Q: The target is holo-[acyl-carrier-protein] synthase from a Marinimicrobia bacterium, with this sequence: MKPESNKVGTDIVEVSRIRQLANEHGERFYRHVYTEAEVKWCQGRAVPAMHLAGRFAAKEAVKKALLASGEENIPLSGIEIIRQEGCPPEVSLHLDLIRPYHCQVSISHTDSLATAVAIVAPQ

The starting design is an antibody Fv: VH: EVQLVQSGAEVKKPGSSVKVSCKASGYTSTNYEMHWVRQAPGQGLEWIGEIGSDGSGINYNQKFKDRATLTVDKSTSTAYMELSSLRSEDTAVYYCARNQDDEEDDVYRTIWGQGTLVTVSS VL: DIQMTQSPSSVSASVGDRVTITCKASQGILVFLAWYQQKPGKSPKLLIYAGDKLASGVPSRFSDSGSGTDFTLTISSLQPEDFATYFCQQNVKTPYTFGGGTKVEIK

Co-folded model of the target and the binder:
């Protein structure tokens, strides 16, 4: 039996695009992309759009890695990025997947851009 | 600590324009959202618009879309709000407000300018 | 636009009283609500953001509860410095509209 391989995903997001989507769609954008906990955490930061962009990039990176693993129909709101103070971000999947996965993600940003990389491993 | 200092009071005639400045003083970053809000005498608060630190992400309250212009001069840390075709009902105190500089896990706070009274009378 | 309906428009109260102020949005705003305090001749000051988080330096007698459309600001024991006008604001969608204000006056 061959071991199954890890998959990698990455994404880059402009912070201004997140501001635009939020302003255009309001509650609909937030509910479509984020969990309630993610919105509340980000809204508690001084510049919420920067942190929302980071979560967006992380969700897209995880989604790309899950798609590369053979999964389908992956809504971004089903990929939760959890941040405990002083800890790196963690991933919680609320999805109907073919199999369980362990996900790792790292997020970085500038004033104008957010980027993330994700590694997805079958358990 | 960052302070927002606005330009002084102005008296304008109907039909003219006003340009209010809002300069950040002290230690500040380039990553912010500047908001403009007005308050007519004895009245509530009315949001005019916002502009991002890079000069993009400009959004206007539709009520002001044809007459308001928001700009930022990054080199001087100064934001501007220009309102044209002034009417007597534009008489108000105009405020700028922004978020404090962002740090990971930092406490959210907002900083308001002292306000600029614009009086429109013939 | 999202209308913010604030009530009451004024309240007359004594030091030590519990004061509640409600704010209702015309459509869902999740937790994107802030409360401001304003004294005559002064700029507004942030009290509460993200629906229930206290701004730096704000006394613990101020609190908020609610989500979605209905929010309540509570002052658990009114102090002399709390006589002011209070505004809610939604910041989920532009224009970021304010409530009409609640003036808290000394009895």
């Amino acid at each position: 039996m061959k071991p199954e391989s890890n998959k990698v995903g990455t994404d880059i997001v402009e912070v201004s695009r997140i501001r635009q989507l939020a302003n255009e769609h309001g509650e609909r954008f937030y509910r479509h992309v984020y969990t309630e906990a993610e919105v509340k955490w980000c809204q508690g930061r001084a510049v919420p759009a920067m942190h929302l962009a980071g979560r967006f990039a992380a969700k897209e990176a995880v989604k790309k890695a899950l798609l590369a693993s053979g999964e389908e129909n992956i809504p971004l709101s089903g990929i939760e990025i959890i941040r405990q103070e002083g800890c790196p971000p963690e991933v919680s999947l609320h999805l109907d997947l073919i199999r369980p996965y362990h996900c790792q993600v790292s997020i970085s940003h500038t004033d104008s851009l957010a980027t993330a990389v994700a590694i997805v491993a079958p358990q | 600590e960052v302070q927002l200092v606005q330009s002084g009071a102005e008296v304008k005639k109907p039909g003219s324009s006003v340009k209010v400045s809002c300069k950040a003083s002290g230690y500040t970053s380039t990553n912010y959202e500047m908001h403009w809000v007005r308050q007519a005498p004895g009245q509530g608060l009315e949001w005019i618009g916002e502009i991002g630190s890079d000069g993009s992400g400009i959004n206007y309250n539709q009520k002001f879309k044809d007459r308001a212009t928001l700009t930022v001069d990054k080199s001087t840390s100064t934001a501007y709000m220009e309102l044209s075709s002034l009417r007597s009902e534009d008489t108000a105190v105009y405020y700028c407000a922004r978020n404090q500089d962002d740090e990971e896990d930092d406490v959210y706070r907002t900083i308001w300018g002292q306000g600029t009274l614009v009086t429109v009378s013939s | 636009d999202i209308q913010m309906t604030q009530s009451p428009s004024s309240v007359s109260a004594s030091v030590g009283d519990r004061v509640t102020i409600t704010c209702k949005a015309s459509q869902g705003i999740l937790v994107f609500l802030a409360w401001y305090q304003q004294k005559p001749g002064k700029s507004p000051k942030l009290l509460i953001y993200a629906g229930d988080k206290l701004a730096s330096g704000v006394p613990s007698r101020f609190s908020d509860s609610g989500s979605g459309t209905d929010f309540t600001l509570t002052i658990s024991s009114l102090q002399p410095e709390d006589f002011a006008t209070y505004f809610c604001q939604q910041n989920v969608k532009t224009p970021y509209t304010f409530g009409g204000g609640t003036k808290v006056e000394i009895k």

How does it sit on the target?

A: All structures and effects on binding here come from computation, with no laboratory test behind them. Numbering runs sequentially along each chain.

VL lies across a largely helical surface. Its Leu30, Phe32 and Val92 gather around target Tyr30, its Asp52 forms a salt bridge with target Lys40, and its Tyr96 hydrogen-bonds to target Asn23. VH Glu33 pairs with target Arg19, while CDR-H3 meets the target loop at Arg45 and Ala46.

Q: I'm curious whether VH D101E + VL Y96R leaves the target bound more firmly than the starting design does.

A: Yes, more firmly in the prediction, so this variant becomes the reference, the design that further mutations build on. VH Asp101 only grazes target Ala46, whereas the longer Glu rests against it. VL Arg96 keeps the hydrogen bond that Tyr makes to target Asn23. The added reach may help, but neither mutation can be credited alone.

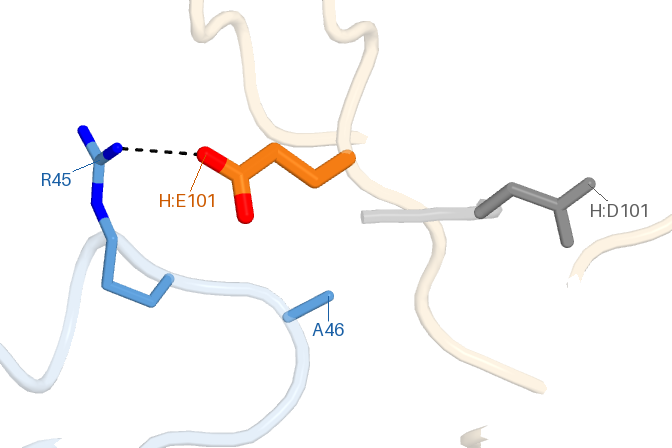
VH D101E near target Arg45 and Ala46, with the old binder overlaid on the new pose, the old side chain gray, the new one orange and target residues blue. In every panel, a dashed line is a polar contact in that particular model; only those that persist from model to model count as bonds in the text.

Q: How does VL L30Q fare compared with the reference?

A: It is predicted to fare far worse. VL Leu30, in CDR-L1, nestles against target Glu27, Tyr30 and Arg31, and with Gln the binder has no reliable placement. A polar amide is probably a poor substitute for a hydrophobic side chain beside that aromatic ring.

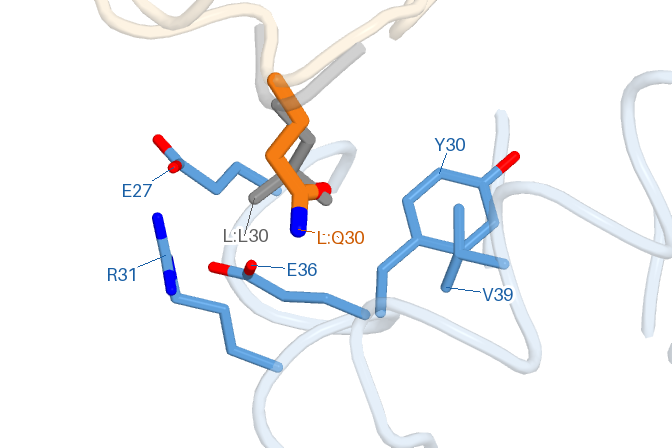
VL L30Q with target Glu27, Tyr30, Arg31, Glu36 and Val39.

Q: What outcome do you predict for VL G28R + K93A?

A: Complex formation is predicted to be strongly disfavoured. In the reference, VL Gly28 just brushes target Glu27, and VL Lys93 lies against target Asn23 and Gly26. The variant gives no trustworthy structure to compare. Losing the lysine's contacts could matter, as could replacing a flexible glycine in CDR-L1.

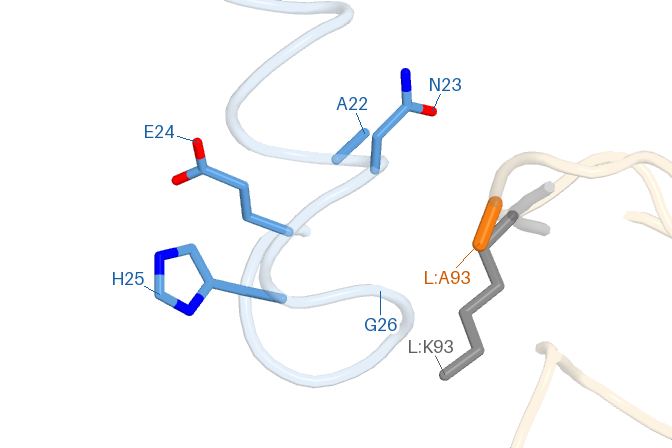
VL K93A beside the target stretch from Ala22 to Gly26.

Q: Claim: VL F32Y is a better binder than the reference. Agree or disagree?

A: Disagree; its predicted binding is far worse. VL Phe32 sits among target Tyr30, Val39 and Gln43. Tyr adds only a hydroxyl, yet the binding geometry becomes uncertain. That polar tip may lack room or a partner in this partly hydrophobic patch.

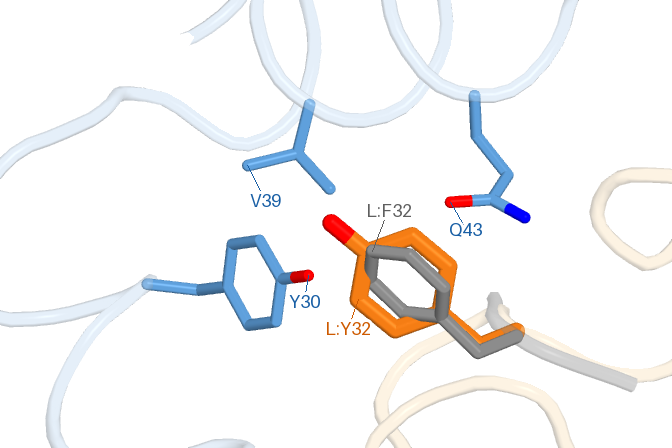
VL F32Y with target Tyr30, Val39 and Gln43.

Q: Does VL Y49S + V92Y hold the target more firmly?

A: No, much less firmly as modelled, with no convincing arrangement of the complex. In the reference, VL framework residue Tyr49 covers target Gly44, and VL Val92 fits against target Gly26 and Tyr30. Ser could leave a gap at the first site, and Tyr could crowd the second, but their effects cannot be separated.

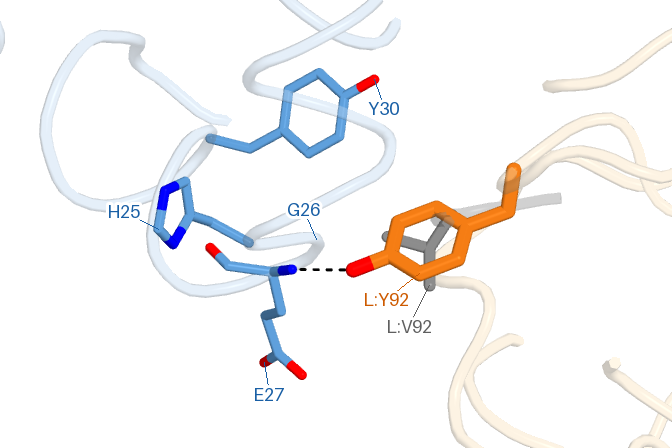
VL V92Y with target His25, Gly26, Glu27 and Tyr30.

Q: How does VL F32W compare with the reference?

A: It fares worse in the prediction. Trp keeps the contacts of VL Phe32 with target Tyr30, Val39 and Gln43, and also reaches target Pro48, so the contacts do not explain the decline. Since Trp costs less than the smaller Tyr, size alone does not govern this position.

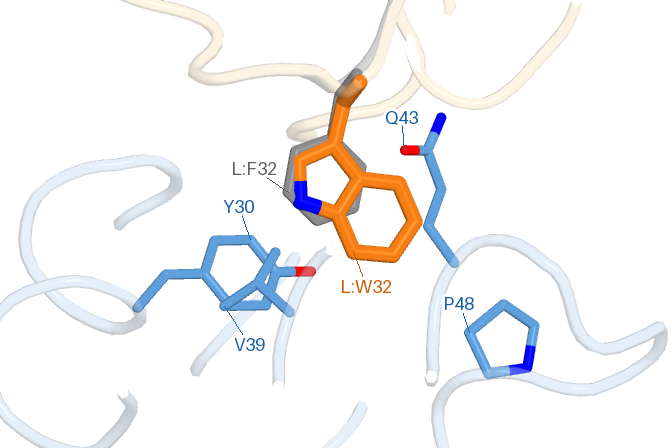
VL F32W with target Tyr30, Val39, Gln43 and Pro48.

Q: Predict the effect of VL A50L + R96L on complex formation.

A: It is expected to be heavily disfavoured. VL Ala50 sits against target Gln43, and VL Arg96 hydrogen-bonds to target Asn23. Where the variant docks is unclear. A leucine side chain cannot make that hydrogen bond and may also be too bulky at VL position 50, so either mutation could be responsible.

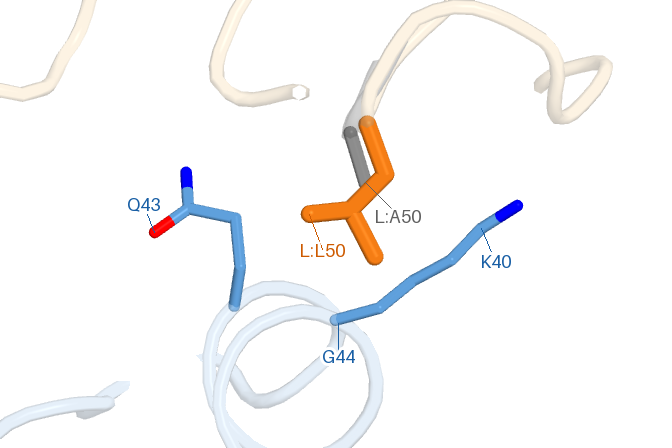
VL A50L near target Lys40, Gln43 and Gly44, with the variant overlaid on the earlier design's pose.

Q: Suppose I claim that VH Q100Y + VL V92E binds better than the reference. Do you agree?

A: I disagree; it is computed to bind far worse. VH Gln100 hardly meets target Ala46, while VL Val92 has its contacts with target Gly26 and Tyr30. No dependable pose emerges for the variant. Burying a carboxylate there, near target Glu27, is plausibly costly, though the new VH ring may contribute.

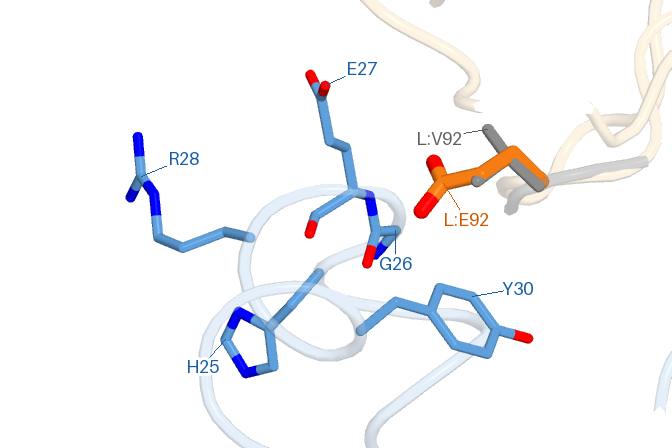
VL V92E near target Gly26, Glu27 and Tyr30, with the variant overlaid on the earlier design's pose.

Q: I wonder whether VL F32M leaves the target bound more firmly.

A: Yes, more firmly by prediction, and it becomes the reference. VL Met32 touches target Tyr30, Val39 and Gln43 just as Phe does, and neighbouring VL Val31 gains a contact with target Glu36. A flexible, nonpolar chain seems to fit this patch better than any of the three rigid aromatics.

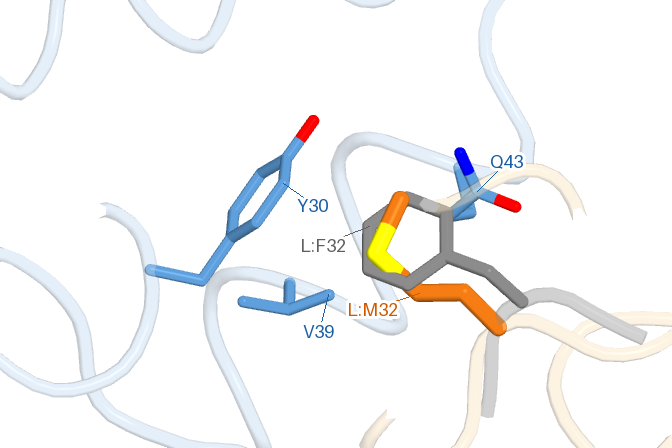
VL F32M with target Tyr30, Val39 and Gln43.

Q: How does VH E33H + G57E fare against that reference?

A: It is predicted to fare far better, and both mutations are carried forward. The salt bridge to target Arg19 changes hands. VH His33 lies against the arginine in place of the charged Glu, while VH Glu57 in CDR-H2 takes over the bridge and also touches target Ser16. The glycine it replaces has no steady contact.

Elsewhere, VH Glu101 reaches target Val47, and VH Asp106 meets target Arg45 and hydrogen-bonds to the backbone of target Ala46. Lost are the hydrogen bond from VH Asn31 to target Asp111, the packing of VH Asn99 against target Ala46, and the VL Val31 contact with target Glu36. A fuller embrace of the arginine and a reseated CDR-H3 may outweigh those losses, but the credit belongs to the pair.

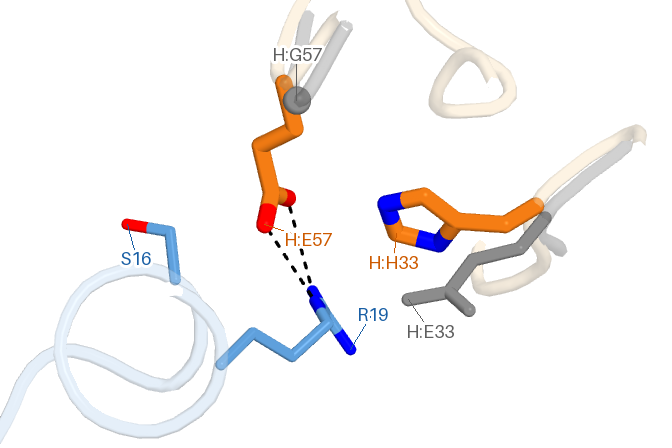
VH E33H + G57E with target Ser16 and Arg19, the old binder overlaid on the new pose.

Q: What should VL Y49M + K93R do to complex formation?

A: It is predicted to be disfavoured. VL Arg93 keeps the lysine's contacts with target Asn23 and Gly26 and adds a hydrogen bond to the backbone of target Glu24. However, VL Met49 gives up the tyrosine's contact with target Gly44 and only skims target Gln43, and VL Lys53 comes close to target Arg45. Lost packing and repulsion between positive charges may outweigh the new bond.

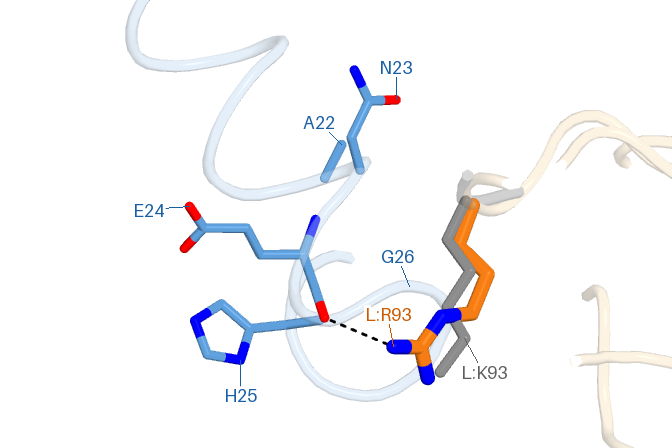
VL K93R beside the target stretch from Ala22 to Gly26.

Q: Claim: VH H33E + D106Q improves on the reference. Agree or disagree?

A: Disagree; modelled binding is far worse. VH Glu33 regains its salt bridge to target Arg19. VH Gln106 still touches target Arg45 but lacks the aspartate's hydrogen bonds to target His51 and the Ala46 backbone. The binder shifts, parting VH Glu101 from target Val47 and VL Ala50 from target Gln43, while VH Asn31 trades packing for a hydrogen bond at target Asp111. This suggests that the short Asp anchors CDR-H3, although removing the histidine may also hurt.

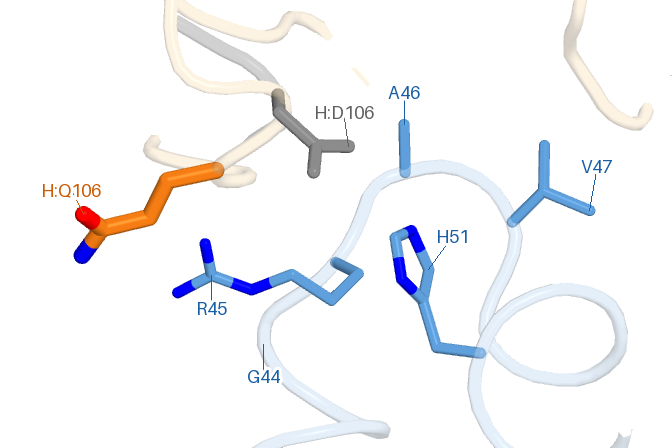
VH D106Q with target Gly44, Arg45, Ala46, Val47 and His51.

Q: Is the target held more firmly with VH T30N + VL V92Q?

A: No, less firmly according to the prediction. VH position 30 makes only glancing contact with target Asp111 as either residue. VL Gln92 keeps the valine's contacts with target Gly26 and Tyr30, adding packing and a backbone hydrogen bond at target Glu27, and VL Lys93 reaches target His25. Yet hydrogen bonds disappear between VH Asn99 and target Ala46, and between VH Asp106 and target His51. The local gains may come at the expense of CDR-H3.

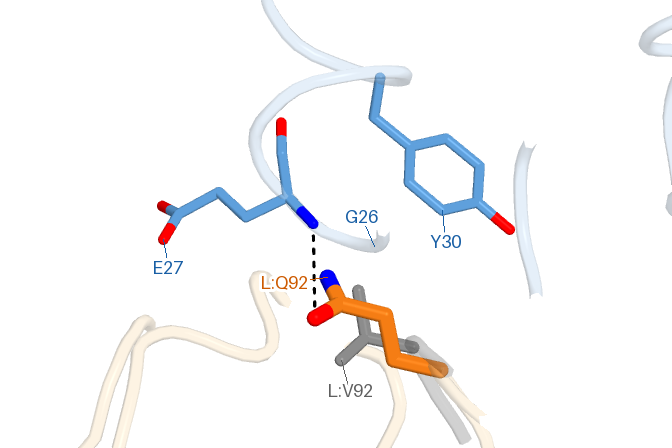
VL V92Q with target Gly26, Glu27 and Tyr30.

Q: Briefly, how does VL D52W + T94Q fare?

A: It is predicted to fare far worse. VL Trp52 touches target Lys40 but cannot form the aspartate's salt bridge. VL Gln94, like Thr, rests against target Asn23 with a hydrogen bond between backbones. VL Lys93 loses its contact with that asparagine, and VL Lys53 approaches the like-charged target Arg45. Removing the negative charge is the likelier cause, though it is not isolated.

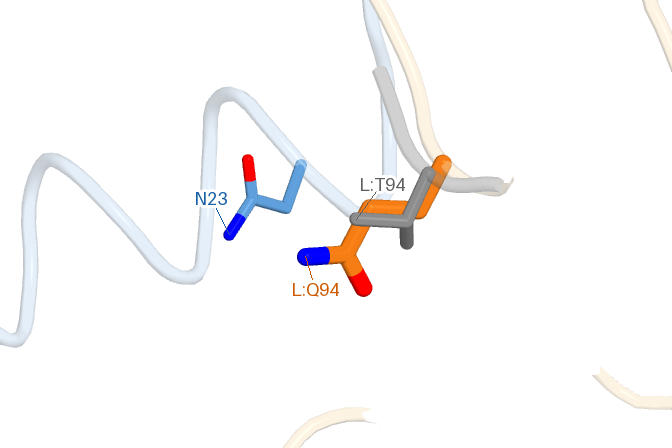
VL T94Q with target Asn23.

Q: Which design comes out best overall?

A: The one carrying VH E33H + G57E + D101E and VL F32M + Y96R. It is predicted to bind far better than the start, with a confidently modelled interface.

Its sequence is: VH: EVQLVQSGAEVKKPGSSVKVSCKASGYTSTNYHMHWVRQAPGQGLEWIGEIGSDGSEINYNQKFKDRATLTVDKSTSTAYMELSSLRSEDTAVYYCARNQEDEEDDVYRTIWGQGTLVTVSS VL: DIQMTQSPSSVSASVGDRVTITCKASQGILVMLAWYQQKPGKSPKLLIYAGDKLASGVPSRFSDSGSGTDFTLTISSLQPEDFATYFCQQNVKTPRTFGGGTKVEIK

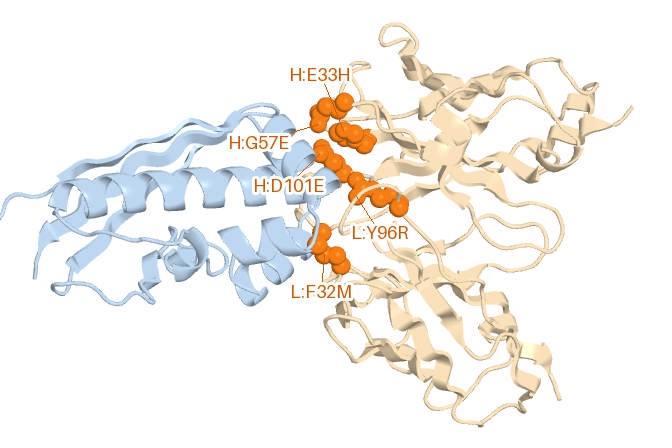
The whole final complex, with the target pale blue, the binder pale orange and the side chains that differ from the start as orange spheres.

Q: What does this target want from a binder?

A: Around target Tyr30, the predictions favour nonpolar side chains of modest size. Single mutations give the clearest evidence: Leu over Gln at VL position 30, and Met over the aromatics at VL position 32.

The remaining evidence comes from paired mutations and is less certain. It favours VH His33 with an acidic VH Glu57 around target Arg19, and VH Glu101 and Asp106 along the target's Ala46 loop. In VL, it favours Asp52 opposite target Lys40, a hydrogen-bonding Arg96 at target Asn23, Tyr49 over target Gly44, and the compact Ala50 and Val92.

The predictions argue against polar or bulky replacements around target Tyr30, and against giving up the salt bridge to target Lys40. They also caution against judging a mutation by its new contacts alone, since a variant can gain a hydrogen bond locally and still fare worse overall.